# A nanobody at an acidic patch of a DNA repair protein

A glutamate on a surface loop is the landmark of this site, with more acidic residues nearby and a leucine and a phenylalanine alongside. The target is methylated-DNA--[protein]-cysteine S-methyltransferase from Acidobacteriota, and the binder is a nanobody. All structures and effects on binding described here are computed predictions, not measurements.

Target sequence: MAQIPWNQRVWRLVNRIPEGRVASYGQIARLLGEPRKARHVGYALAATPPGLIIPWQRVVNGQGRISFPEHSEKYRRQRGKLEDEGVEFSESGRINLRLFGWQPEG

Starting nanobody: QVQLQESGGGLVQAGDSLRLSCAASGRTFSFYRIGWFRQAPGKEREFVAASLLREYYADSVKGRFTISRNNAKNTVYLQMNSLKPEDTAVYYCVAVLAGRGRGGLTANSYLYWGQGTQVTVSS

The predicted pose of the binder on its target:
């Protein structure tokens, strides 16, 4: 049976994360039925076509941290976007997933 | 949902201090960003301060006002020091569930509003 390609499934699900909420790579993988593919969620986000606008900034690791190196441009860009959405970071750079974690239906 | 009740307003002289309280009823108080807006006669509502994990202040009150919260008592406080006549306004306690509002600096970001308490600062 033909299925929607993995990358498109990732992009569609990530697009459903509301403003001001975050999800972990592992959470996205589990919701797609592939709990062992958290790393492949990251690959899909890196492969997003230039014309496709999705809220990639809303995906963080399971500790509530941005995965890019702390002094990198991508880290600063992701953190800035999340802060503009009202997401708060601790002094250590963690997001409290109880407060800001995405809880889809059910 | 949450209901908010302000108290502590009144008439004071410039230079005085005043502490406002906002009692919240409802579940999961710790999940709400709670803060204060004010509205002077003939002016639009103005952000004053807000608190969740961090505290945010309007530039006009930084260094004079302090927001604090006590999750065990479901209460948020606004300590207002060095009051000026331009601080005269109705002060509203406001709340929004964390992750539902952008930044928390505009009135439209807050779903729940108290009835307001008058603060009047005479010269």
């Amino acid at each position: 049976m033909a299925q929607i390609p993995w990358n498109q499934r990732v992009w569609r699900l990530v697009n459903r994360i509301p403003e001001g909420r975050v999800a972990s790579y592992g959470q996205i993988a589990r919701l797609l039925g592939e709990p062992r593919k958290a790393r492949h969620v990251g690959y899909a986000l890196a492969a997003t076509p230039p014309g496709l606008i999705i809220p990639w900034q809303r995906v963080v690791n399971g500790q509530g941290r941005i995965s890019f190196p702390e002094h990198s441009e991508k880290y600063r860009r992701q953190r800035g976007k999340l802060e503009d959405e009202g997401v708060e970071f601790s002094e250590s750079g963690r997001i409290n997933l109880r407060l800001f974690g995405w809880q889809p239906e059910g | 949902q949450v209901q908010l009740q302000e108290s502590g307003g009144g008439l004071v002289q410039a230079g005085d201090s005043l502490r406002l309280s906002c009692a919240a009823s409802g579940r999961t108080f710790s999940f709400y960003r709670i803060g204060w807006f004010r509205q002077a006669p003939g002016k639009e509502r103005e952000f004053v301060a807000a608190s969740l994990l961090r505290e945010y202040y309007a530039d006009s009150v930084k260094g004079r006002f302090t927001i604090s919260r006590n999750n065990a008592k479901n209460t948020v406080y606004l300590q207002m020091n060095s009051l000026k006549p331009e601080d005269t306004a109705v002060y509203y306690c406001v709340a929004v569930l964390a992750g539902r509002g952008r930044g928390g600096l505009t009135a439209n970001s807050y779903l729940y509003w108290g009835q307001g308490t008058q603060v009047t600062v005479s010269s």

Residues are numbered sequentially along each chain, without an antibody numbering scheme. The landmark is the target's Glu88, which initially forms a salt bridge with the binder's Arg33 and hydrogen bonds with its Tyr56 and the backbone of Leu53 and Arg54. Each variant is built on and compared with the working design, the best one so far.

## CDR2 and CDR3 at the starting interface

With glycine in place of the binder's Leu52, predicted affinity is lower. This CDR2 leucine rests against the target's Glu88, Leu99 and Phe100, and without it the nanobody has no reliable modelled placement. Glycine has no side chain, so it probably leaves this largely nonpolar surface uncovered. Leucine stays.

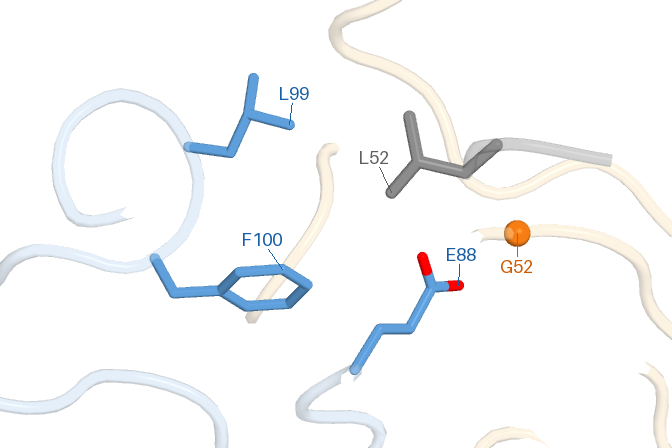
Glycine in place of Leu52 near the target's Glu88, Leu99 and Phe100, with the old side chain gray, the new one orange and target residues blue. These views use one predicted model apiece and draw its polar contacts as dashes; the discussion ignores those that don't recur across predictions.

Glycine in place of Arg102, in the binder's CDR3, gives higher predicted affinity. The arginine lies against the target's Glu19 and forms a salt bridge with it, whereas glycine only grazes Glu19 and Glu85. The contacts do not explain the gain, though glycine may let the loop bend more comfortably. Gly102 enters the working design.

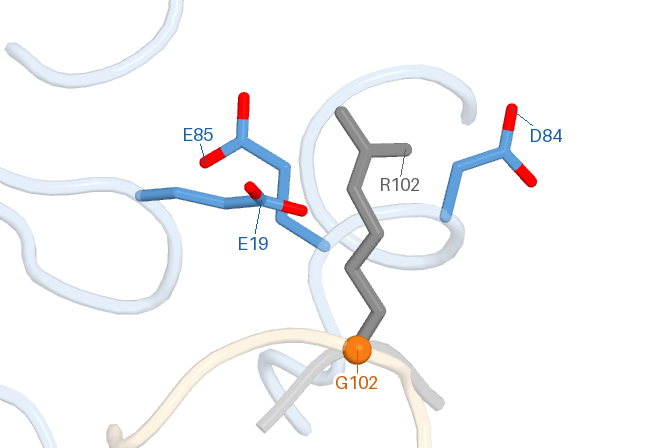
Glycine in place of Arg102, with the target's Glu19, Asp84 and Glu85.

Predicted affinity is much lower with arginine in place of the binder's Leu52. The leucine's fit against the target's Glu88, Leu99 and Phe100 gives way to an uncertain binding position. Although arginine could in principle pair with Glu88, its long, charged side chain seems ill suited to the nonpolar residues next door.

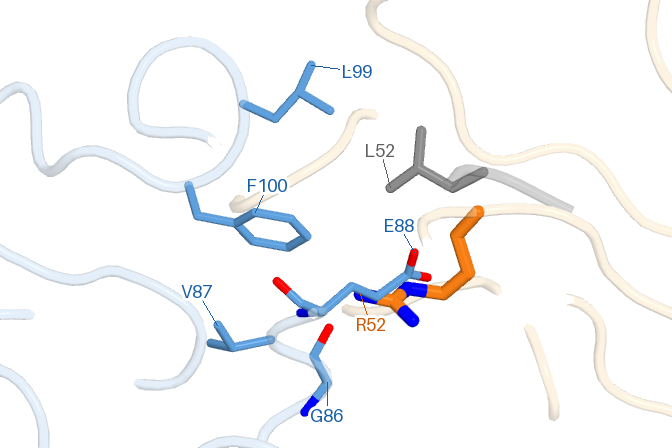
Arginine in place of Leu52, overlaid on the earlier design's pose, with the target's Glu88, Leu99 and Phe100.

Glutamate in place of the binder's Leu52 also makes predicted affinity much lower, again with no dependable arrangement of the complex. It would put a negative charge beside the target's Glu88 and against Leu99 and Phe100. Since both signs of charge fare badly, the likely shared problem is the cost of shielding a charge from water.

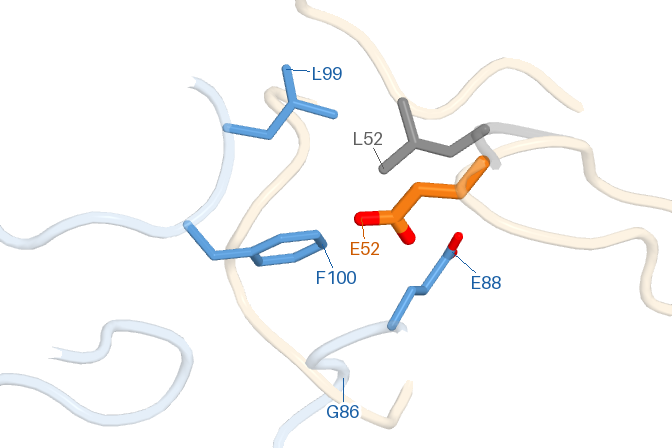
Glutamate in place of Leu52, overlaid on the earlier design's pose, with the target's Glu88, Leu99 and Phe100.

For valine in place of the binder's Leu52, predicted affinity is lower. Valine is nonpolar but shorter, and only brushes the target's Glu88, Leu99 and Phe100. Elsewhere, the binder's Gly99 loses a backbone hydrogen bond to the target's Arg21, and the binder's Arg100 comes close to that same positive residue. Position 52 appears to need reach as well as nonpolar character, and leucine is kept.

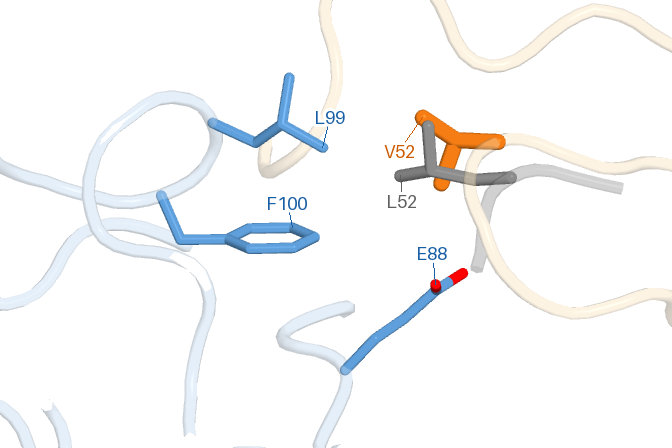
Valine in place of Leu52, with the target's Glu88, Leu99 and Phe100.

## Along the acidic stretch from Glu83 to Glu88

Arginine in place of the binder's Gly103 makes predicted affinity much higher. The glycine merely skims the target's Glu85 and Gly86, while arginine lies against Glu83 and Asp84 on a helix and forms salt bridges with both. A long, positive side chain plausibly suits these neighbouring acids. The binder's Arg54 also gains a hydrogen bond to the backbone of the target's Phe89, while its Gly99 loses the one to Arg21. Arg103 is carried forward.

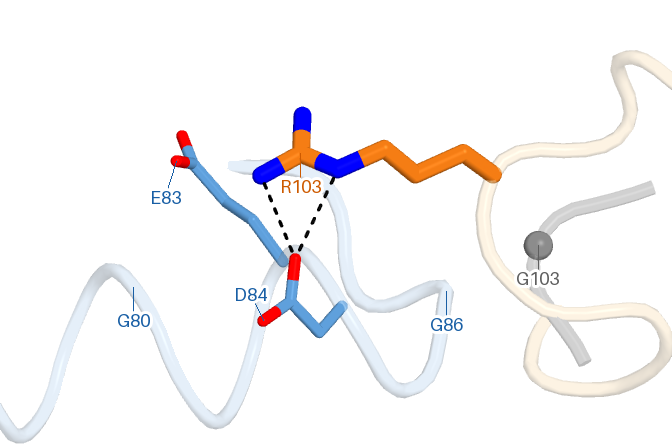
Arginine in place of Gly103, with the target's Gly80, Glu83, Asp84 and Gly86.

With arginine in place of the binder's Gly99, predicted affinity is much lower. This CDR3 glycine sits lightly among the target's Glu19, Gly20, Arg21, Glu85, Gly86 and Phe100, and the variant cannot be placed with confidence. There is probably too little room for arginine, and the target's Arg21 may repel it. Glycine remains.

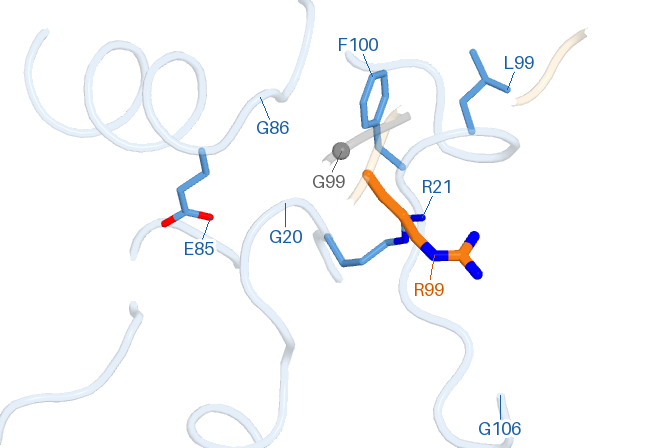
Arginine in place of Gly99, overlaid on the earlier design's pose, with target residues including Gly20, Arg21, Glu85 and Phe100.

Aspartate in place of Arg33, in the binder's CDR1, leaves predicted affinity much lower. The arginine forms a salt bridge with the target's Glu88, whereas the variant has no clear docking position. The mutation presumably removes an anchor and sets one acid opposite another, so Arg33 stays.

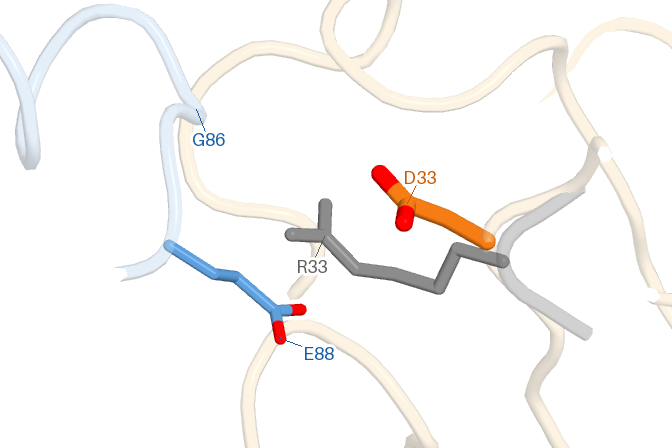
Aspartate in place of Arg33, overlaid on the earlier design's pose, with the target's Gly86 and Glu88.

Predicted affinity is much lower when proline stands in place of the binder's Gly102. Glycine makes only glancing contact with the target's Asp84, Glu85 and Gly86, yet with proline the whole placement becomes uncertain. Proline restricts the backbone, which fits the idea that CDR3 needs freedom to bend here. The working design keeps glycine.

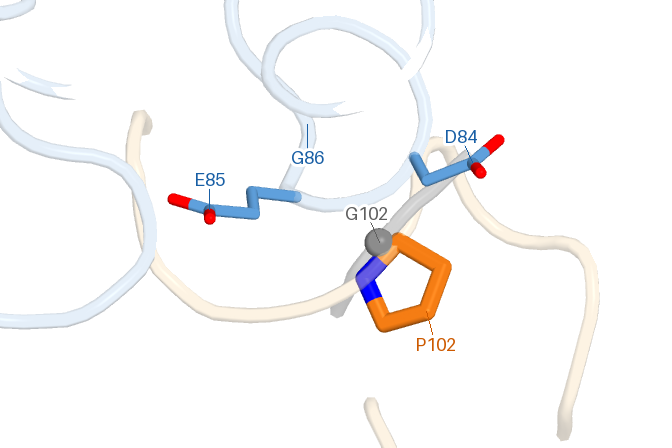
Proline in place of Gly102, with the target's Asp84, Glu85 and Gly86.

## Around Ser90, Arg98 and Leu99

Glutamate in place of the binder's Ser30 leaves predicted affinity about the same. This CDR1 serine just reaches the target's Arg98 and Leu99. Glutamate forms a salt bridge with Arg98, while the binder's Arg103 loses its bridge to the target's Glu83. An ion pair at the edge of an interface may add little because water competes for both charges. Serine is retained.

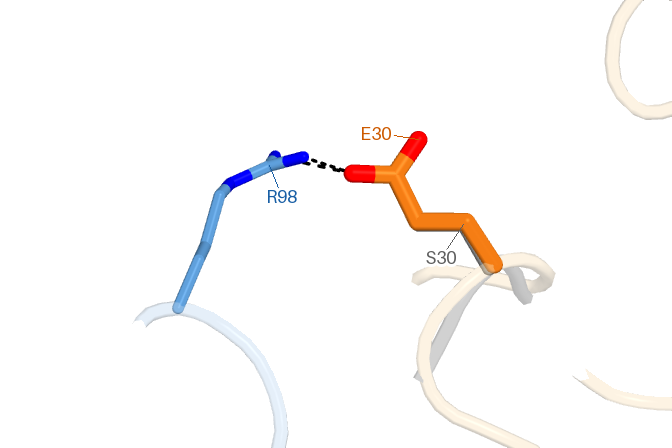
Glutamate in place of Ser30, with the target's Arg98.

With isoleucine in place of Leu53 and lysine in place of Tyr56, both in the binder's CDR2, predicted affinity is higher. Isoleucine keeps the backbone hydrogen bond to the target's Glu88 and rests against Glu88 and Ser90, where leucine leaned on Leu99. Lysine makes no lasting target contact, giving up the tyrosine's contact with Glu88, and the binder's Arg54 loses its hydrogen bond to the target's Phe89.

Isoleucine's shape may fit this loop better, or lysine's charge may suit the acidic surroundings, but neither mutation is tested alone. Both join the working design.

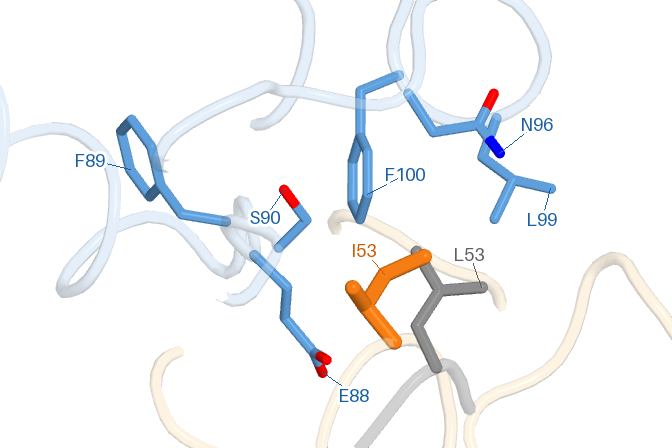
Isoleucine in place of Leu53, with target residues including Glu88, Ser90 and Leu99.

Combining glutamate in place of the binder's Ser30 with glutamine in place of its Leu97 brings no real change in predicted affinity. This time the glutamate forms no salt bridge and only grazes the target's Leu99. In CDR3, glutamine touches the target's Arg21 as faintly as leucine does. Both positions seem peripheral, and neither mutation is adopted.

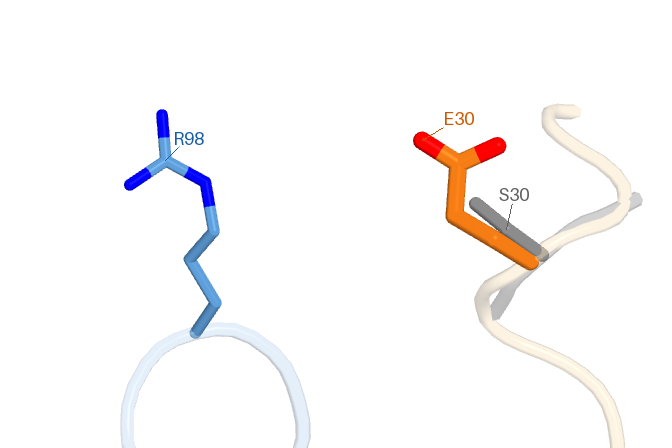
Glutamate in place of Ser30, with the target's Arg98.

## The CDR3 and CDR1 loops

Arginine in place of the binder's Gly102, together with valine in place of its Arg103, gives much lower predicted affinity. In the working design, Gly102 skirts the target from Glu83 to Gly86 and Arg103 pairs with Glu83 and Asp84, but the variant has no trustworthy placement. Valine cannot form those salt bridges, and an arginine one position earlier apparently cannot make up for them. Losing glycine may also matter, so the pair is dropped without blaming either mutation alone.

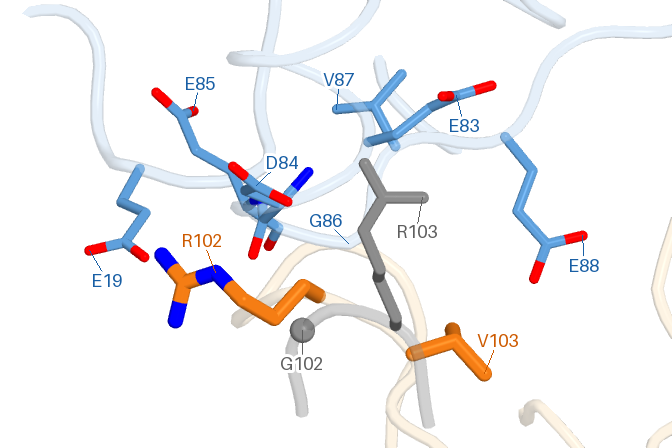
Arginine in place of Gly102 and valine in place of Arg103, overlaid on the earlier design's pose, with target residues including Glu19, Glu83 and Asp84.

Predicted affinity is essentially unchanged with methionine in place of the binder's Ile34. Neither side chain at this CDR1 position keeps in contact with the target, which probably explains why exchanging one nonpolar residue for another matters so little. Isoleucine stays.

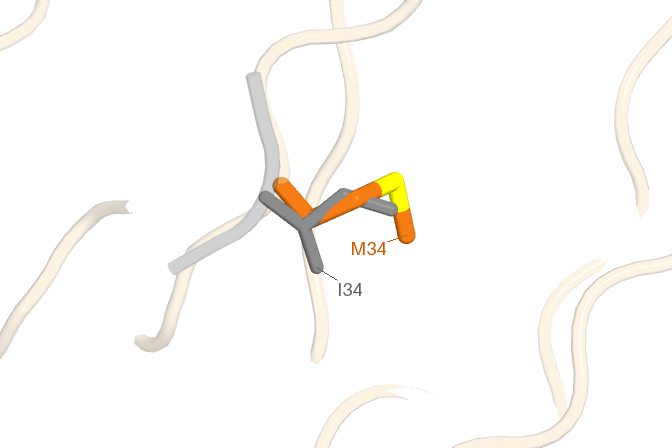
Methionine in place of Ile34, with no target residue near enough to be drawn.

Phenylalanine in place of the binder's Arg103 results in much lower predicted affinity. The close fit and salt bridges with the target's Glu83 and Asp84 disappear, and the ring only brushes Glu85, Gly86 and Glu88. The binder's Ile53 also shifts from the target's Ser90 to Leu99. Bulk alone seems no substitute for positive charge here, so arginine is kept.

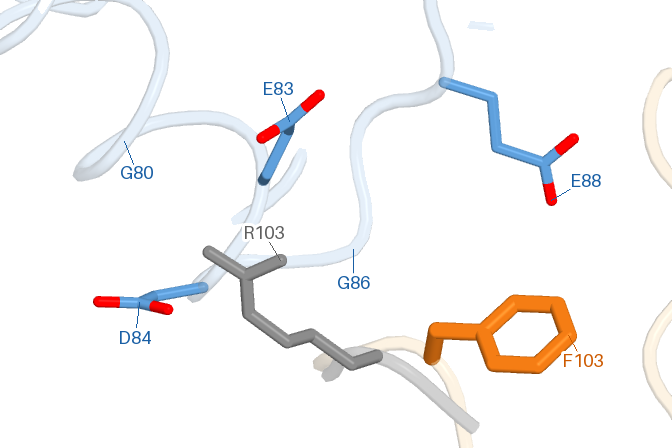
Phenylalanine in place of Arg103, with the target's Glu83, Asp84, Gly86 and Glu88.

Glutamate in place of the binder's Ser30, now tried alone on the design carrying Ile53 and Lys56, leaves predicted affinity about level. A salt bridge to the target's Arg98 replaces the serine's faint contacts, this time with no loss elsewhere. That supports the inference that the bridge itself is worth little, and serine remains.

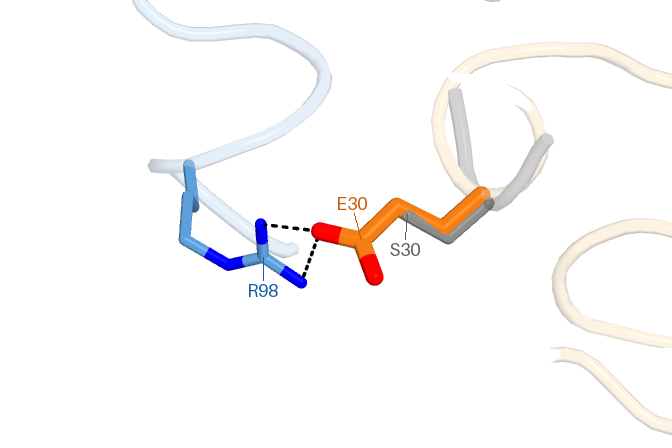
Glutamate in place of Ser30, with the target's Arg98.

With asparagine in place of the binder's Arg33, predicted affinity is much lower. Arginine hydrogen bonds to the backbone of the target's Gly86 and pairs with Glu88, while the variant finds no convincing placement. Because asparagine is neutral, repulsion alone cannot account for the results at this position. Arginine's length and positive charge are probably what count, and it stays.

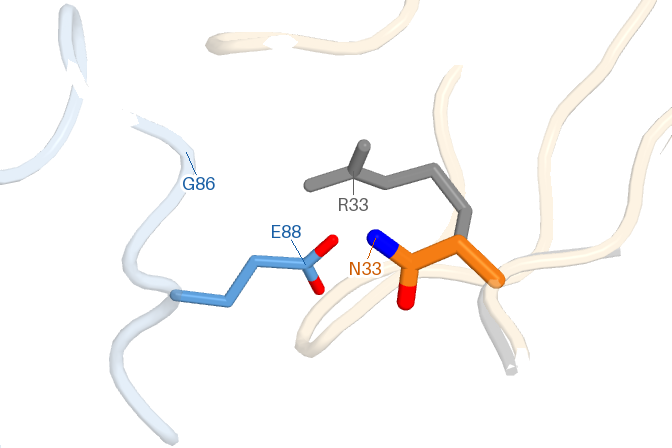
Asparagine in place of Arg33, overlaid on the earlier design's pose, with the target's Gly86 and Glu88.

## The whole interface

The best design carries Ile53, Lys56, Gly102 and Arg103. Its predicted affinity is much higher than that of the starting nanobody, and its interface is modelled with confidence.

Final nanobody: QVQLQESGGGLVQAGDSLRLSCAASGRTFSFYRIGWFRQAPGKEREFVAASLIREKYADSVKGRFTISRNNAKNTVYLQMNSLKPEDTAVYYCVAVLAGRGGRGLTANSYLYWGQGTQVTVSS

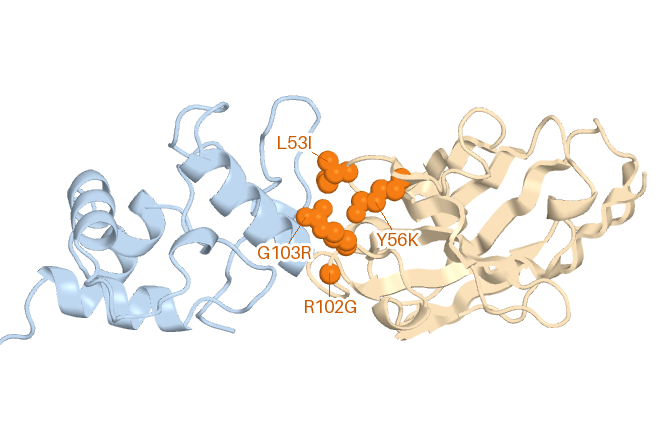
The final complex, with the target pale blue, the binder pale orange and side chains that differ from the start as orange spheres.

The predictions favor long, positive side chains at specific places on the binder: Arg33 for the target's Glu88 and Gly86 backbone, and Arg103 for its Glu83 and Asp84. They also favor leucine at binder position 52, covering the target's Leu99 and Phe100, and glycine at 99 and 102, probably for space and flexibility. Ile53 and Lys56 are supported only as a pair.

Other modelled contacts go untested. The binder's Phe31 rests on the target's Leu99, and its Ala98 meets Phe100 and hydrogen bonds through its backbone to Arg21. The binder's Arg54 ends up near the target's Arg79, a possible source of repulsion.

The predictions argue against charged or smaller residues at binder position 52, arginine at 99, proline at 102, and giving up either Arg33 or Arg103. An extra salt bridge is not automatically useful, since pairing with the target's Arg98 brings no predicted gain and the design fares better without the arginine that paired with Glu19.